# A minibinder against Csn2: review of the interface swaps

The starting design is an 88-residue minibinder that sets its second and third helices against Csn2, a type II-A CRISPR-associated protein from Pseudoflavonifractor. Structures and effects on binding all come from computation, and none has been measured.

Target sequence: MKLMHPLLSRPLELGRNRVPVLAVESPQLFRQWVLDLSGQSQGEEGNWVLSCQDEVLDCGQHLLVVSDLLHLSLEDRKLHHRFQTLVHSLMWEELEVESTHLQQSIQGYLARLASQIPVPVEYEEGDAVWPLLKGLKFQPVLDGVSPLERLTQYLELYHQLMPRPCVLLVGMHLYFSRQELEQFYQMALYEKWNVLVLEPHQCPPQPQEQWCIIDHDGCELRVDSPGEIP

Starting binder sequence: MTKEEIKQYIKRTIRAIVKEEFPDLSQEHLDEMTESNFFFFLIFRKKMRRKAGDHDDSDGLDPWDESLEKHFQQYLVQMREFLKKLKQ

Helix 2 makes most of the contacts. At one end, binder H29 hydrogen-bonds to target R10 and the backbone of S9, while binder E32 forms a salt bridge with that arginine. In the middle, binder S36, F39, F40 and I43 cover a largely nonpolar patch that includes target M4, P6, V49 and V56. Farther along, binder K47 pairs with target E45. From helix 3, binder F82, K85 and L86 rest on the target loop running from P6 to L8.

Each trial is compared with the reference, meaning the best design up to that point. Swaps always refer to binder residues.

## 1. E32→V and E35→I

With E32→V and E35→I present, the binder's hold on the target is predicted to loosen sharply. In the reference, binder E32 pairs with target R10 and touches P11, but also lies near the acidic E13. Binder E35 has a similar like-charge neighbour in target D54.

The variant has no reliable pose, so its contacts cannot be read. The swaps remove both potential repulsions, but they also forfeit the salt bridge and introduce β-branched residues, which suit helices less well. Either cost could contribute. The starting design remains the reference.

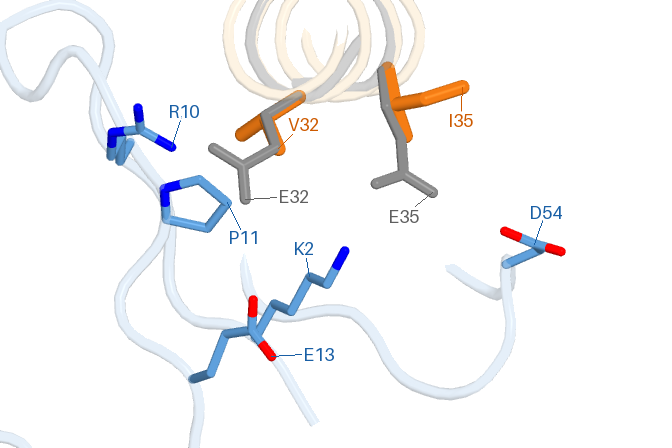
E32→V and E35→I overlaid on the earlier pose near target R10, E13 and D54, with old side chains in gray, new ones in orange and target residues in blue. These views use one predicted model apiece and draw its polar contacts as dashes; a bond that most other predictions lack is treated as absent in the text.

## 2. L86→F

For the L86→F variant, we'd expect binding to be much weaker than the reference's. Binder L86, near the end of helix 3, sits against target L7 and L8. Phenylalanine keeps the position hydrophobic, yet the complex can no longer be modelled with confidence. A broad, rigid ring may fit this loop less well than leucine does. The swap is dropped.

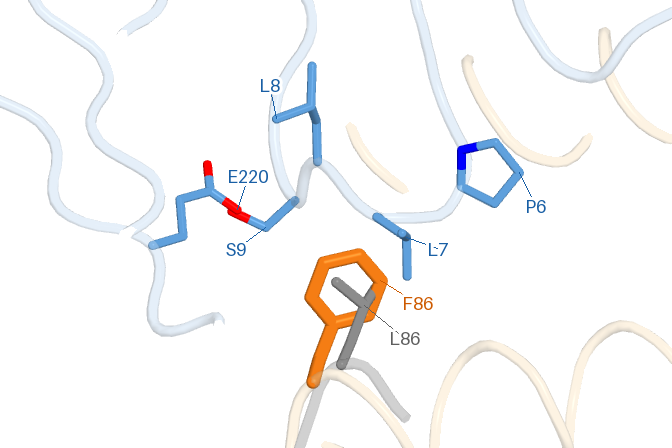
L86→F beside the target loop from P6 to S9, with target E220 also drawn.

## 3. F39→E and F40→E

Per the model, F39→E with F40→E probably impairs recognition of the target severely. Binder F39 covers target M4, D54 and V56, while binder F40 lies over M4, H5, P6 and V49.

No dependable pose emerges for the variant. Glutamates here would plausibly have to shed water against nonpolar side chains, and the one at 39 would also face target D54. The individual costs cannot be separated, and neither swap is kept.

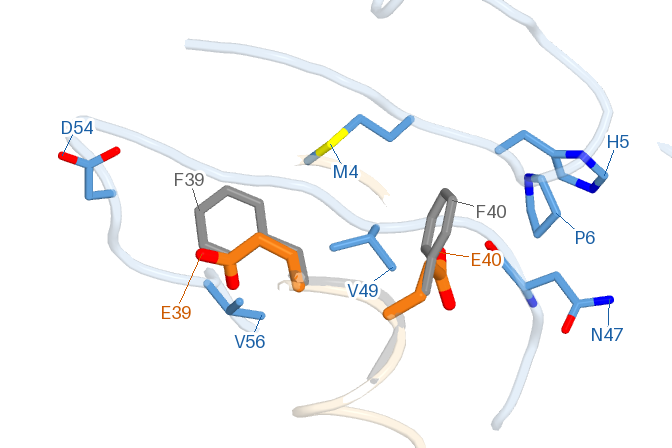
F39→E and F40→E overlaid on the earlier pose, among target M4, P6, V49, D54 and V56.

## 4. E32→L and E35→D

Grafting E32→L and E35→D onto the reference greatly loosens its predicted grip, and its placement on the target becomes uncertain. Leucine suits a helix but cannot replace the salt bridge from binder E32 to target R10. Aspartate at 35 keeps a negative charge in the position next to target D54 and is a poorer helix former than glutamate.

Loss of the acid at 32 is shared with trial 1, which makes it a suspect, although both trials also change position 35. The reference stands.

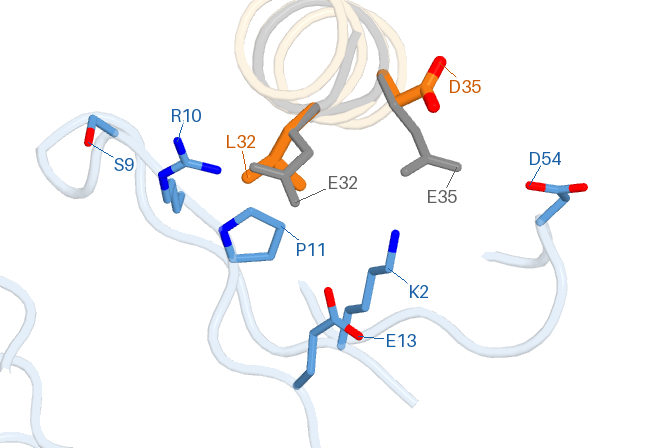
E32→L and E35→D overlaid on the earlier pose, near target R10, P11, E13 and D54.

## 5. S26→T and L86→R

Provided S26→T and L86→R are both present, the modelled hold on the target slackens considerably. Binder S26, in a loop, only grazes target R10, whereas binder L86 makes nonpolar contact with target L7 and L8.

The variant yields no trustworthy pose. Putting a charge against those leucines seems a likelier cause than adding a methyl group at the rim, but neither swap is tested alone. Both are set aside.

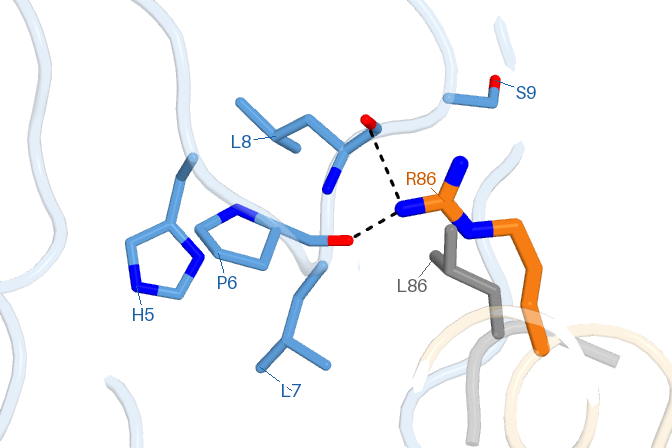
L86→R next to the target loop from H5 to S9.

## 6. Q88→H

For the Q88→H variant, expected binding is on par with the reference's. The binder's last residue brushes target C219 as glutamine, and both D217 and C219 as histidine. Such glancing contacts at a chain end probably contribute little with either side chain. Q88 stays.

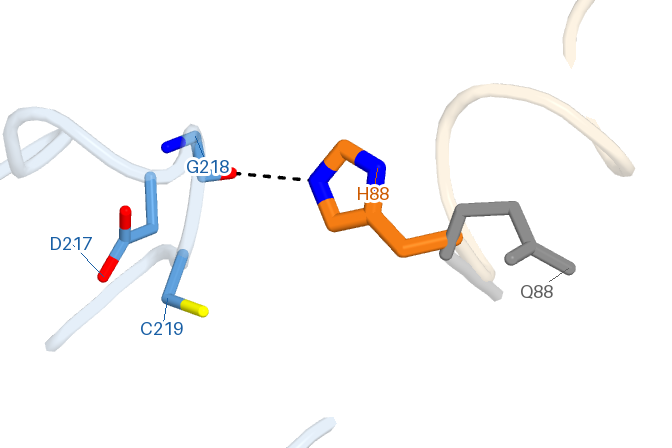
Q88→H near target D217, G218 and C219.

## 7. F39→M

According to the model, F39→M probably enhances recognition of the target. Methionine keeps the phenylalanine's contacts with target M4, D54 and V56 and also reaches S51, on a target strand. Elsewhere, binder E32 now lies against target R10 as well as pairing with its charge.

A flexible, nonpolar chain may follow this partly polar edge of the patch better than a flat ring does. The F39→M design becomes the reference.

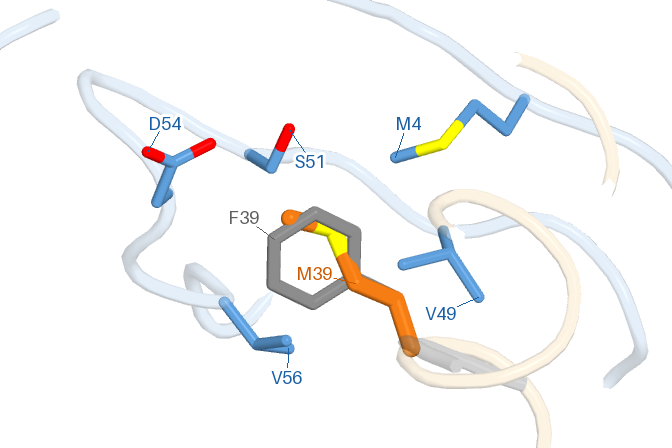
F39→M among target M4, V49, S51, D54 and V56.

## 8. E32→H

Grafting E32→H onto the new reference is predicted to weaken its grip drastically. Binder E32 rests against target R10 and P11 and forms the salt bridge with R10. With histidine, which has no negative charge to offer, the model cannot settle on a pose.

This swap isolates position 32. Together with trials 1 and 4, it suggests that pairing with target R10 is worth more than relief from the nearby E13. E32 is retained.

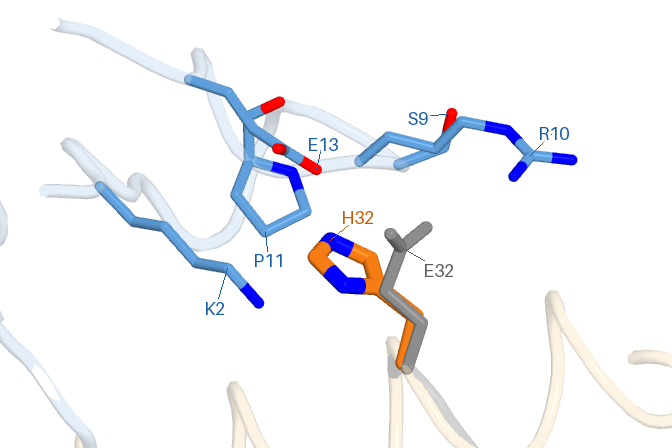
E32→H overlaid on the earlier pose, beside target R10, P11 and E13.

## 9. F40→M

With F40→M in place, the computed hold on the target loosens markedly. Methionine still meets target H5, P6 and V49 but loses the phenylalanine's contact with M4. Binder M33 gains a contact with target S9, which apparently does not compensate.

In this setting, the slimmer side chain seems to leave the centre of the patch incompletely covered. F40 remains.

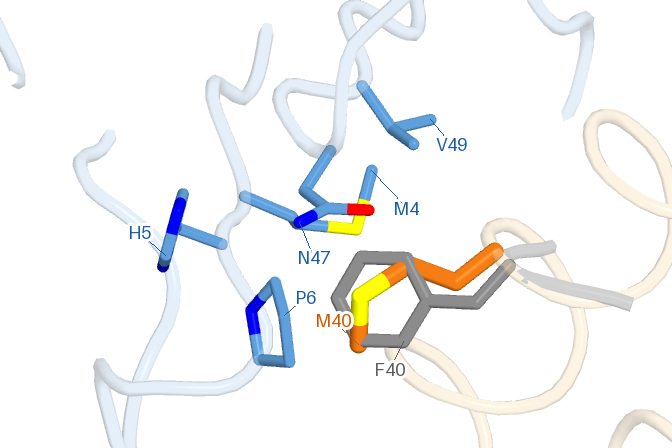
F40→M over target M4, H5, P6, N47 and V49.

## 10. I43→A and K47→R

For the variant with I43→A and K47→R, we'd expect binding to be much stronger than the reference's. Binder I43 touches target V49 and V56, whereas alanine touches only V49. Arginine at 47 lies against target E45, as the lysine does.

Other contacts rearrange. Binder L42 takes up target V56, and binder K51 forms a salt bridge with E45. Meanwhile, binder M39 lets go of target V56, and binder L86 of target L8.

One reading is that a smaller residue at 43 lets helix 2 settle differently and brings its neighbours into play. The arginine could also contribute, so the credit belongs to the pair. Both swaps join F39→M in the new reference.

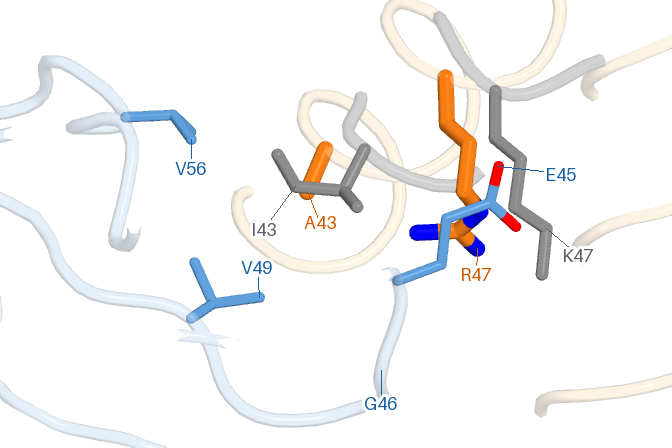
I43→A and K47→R near target E45, G46, V49 and V56.

## 11. F40→M with A43 and R47

Per the model, F40→M on this reference probably leaves recognition of the target intact. Here methionine matches the phenylalanine's contacts, including target M4. Binder H29 adds a hydrogen bond to target S9, binder M33 meets S9 too, and binder S36 touches target M4. Binder L42 loses target V56.

The swap that is costly in trial 9 is neutral here, perhaps because the reseated helix lets methionine reach M4. Coverage of the patch may therefore matter more than aromatic character. With no gain predicted, F40 is kept.

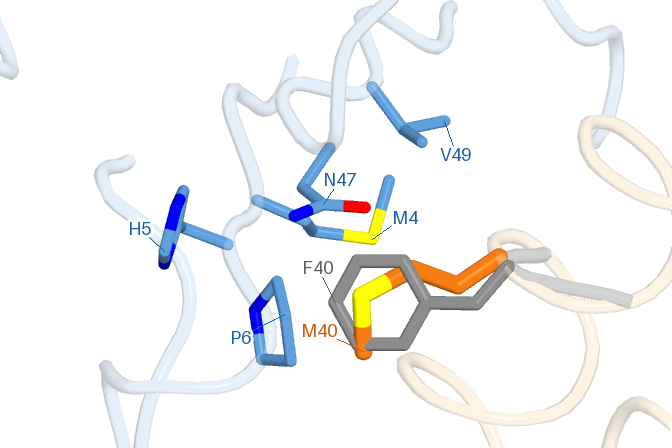
F40→M in trial 11, with target M4, H5, P6, N47 and V49.

## 12. E32→A and M33→P

Introducing E32→A and M33→P into the reference loosens its modelled grip substantially. Alanine gives up the glutamate's salt bridge to target R10 and its contact with P11. Binder M33 only skims target S9, and neither new residue makes a lasting contact.

Binder H29 also loses its hydrogen bond to the target's S9 backbone and no longer lies against R10. Binder L86 leaves target S9, although binder M39 regains target V56. Both the missing charge and proline's tendency to disrupt a helix could explain the damage. Neither swap is carried forward.

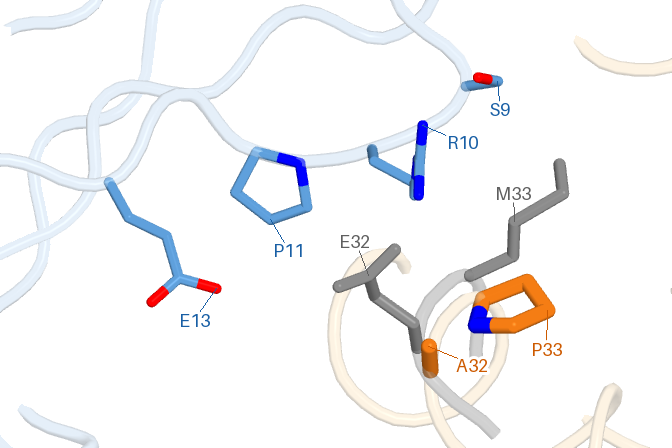
E32→A and M33→P beside target S9, R10, P11 and E13.

## 13. L86→F with M39, A43 and R47

Provided L86→F is present, the binder's hold is predicted to loosen a great deal. Leucine now touches target L7 and S9, and phenylalanine adds L8. Binder R47 gains a salt bridge with target E45, but binder F82 loses target L7.

The larger ring may crowd its neighbour on helix 3, though the contacts alone do not account for so large a drop. As in trial 2, leucine is preferred, and it stays.

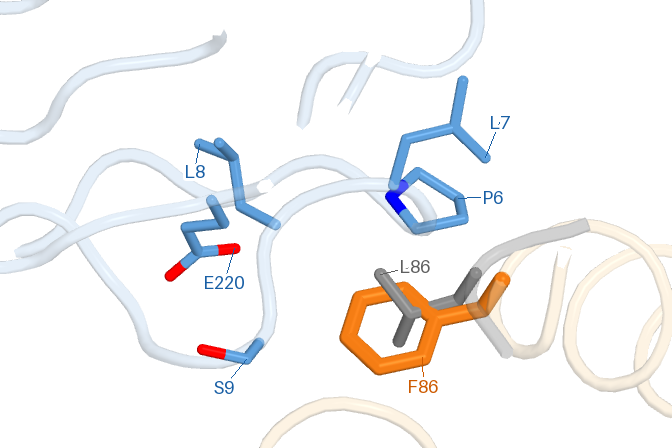
L86→F in trial 13, with target P6, L7, L8, S9 and E220.

## 14. M33→K and F82→L

With M33→K and F82→L, we'd expect binding to be far weaker than the reference's. Lysine at 33 only brushes target S9, just as methionine does. The visible change is at 82, where phenylalanine spans target P6, L7 and N47 but leucine reaches only P6.

Binder H29 again loses its hydrogen bond to the target's S9 backbone and its close fit against R10, and binder L86 slips off target S9. Reduced coverage at 82 is a plausible cause. However, the same indirect losses appear in trial 12, which also replaces M33, so that position may matter too. The reference is unchanged.

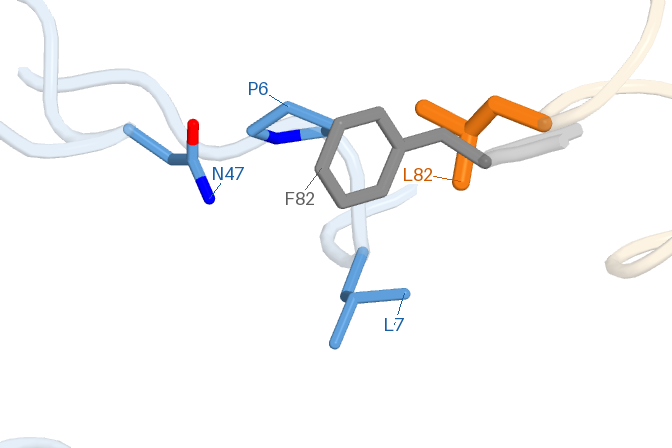
F82→L against target P6, L7 and N47.

## 15. H29→Y and L42→F

The model suggests that H29→Y with L42→F badly impairs recognition of the target. Tyrosine keeps the hydrogen bond to the target's S9 backbone, adds further contact with S9 and still lies against R10. It lacks histidine's hydrogen bond to R10. Phenylalanine at 42 touches target V56, as leucine does.

The missing bond or the added bulk at either position could be responsible, and the contacts do not decide between them. Both swaps are discarded.

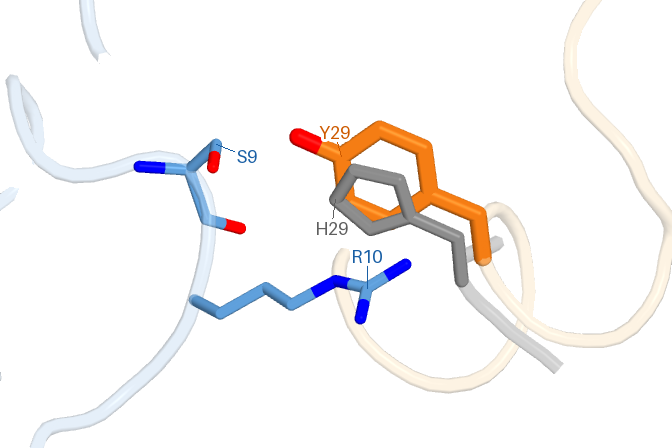
H29→Y beside target S9 and R10.

## The final design and what the target favors

The best design overall is that of trial 10, carrying F39→M, I43→A and K47→R. It is predicted to bind much more strongly than the starting design, and its interface is modelled with confidence.

Final binder sequence: MTKEEIKQYIKRTIRAIVKEEFPDLSQEHLDEMTESNFMFFLAFRKRMRRKAGDHDDSDGLDPWDESLEKHFQQYLVQMREFLKKLKQ

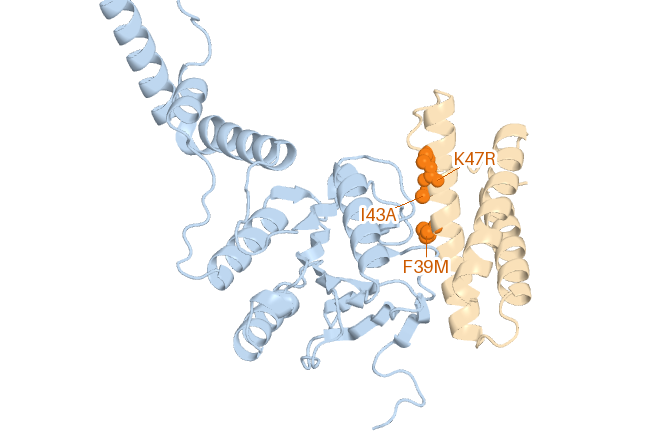
The whole final complex, with the target in pale blue, the binder in pale orange and side chains that differ from the start as orange spheres.

The predictions favor a nonpolar centre with polar partners at each end. Over target M4, P6, V49 and V56, they favor flexible methionine at binder 39 and a large hydrophobic residue at 40, with leucine retained at 42. Phenylalanine suits 40 in both settings tried, while methionine matches it only alongside A43 and R47. That pairing of a small residue at 43 with arginine at 47 is favored as a unit, with binder K51 supplying the salt bridge to target E45.

At target S9 and R10, the predictions favor keeping binder E32 for its charge and H29 for its hydrogen bonds. Along the target loop from P6 to S9, they favor phenylalanine at binder 82 and leucine at 86. The evidence for H29, L42 and F82 comes only from paired swaps.

The modelled results argue against removing the acid at binder 32, placing acids at 39 and 40 together, or putting phenylalanine at 86. Proline at 33 and arginine at 86 also look risky, though neither is tested alone.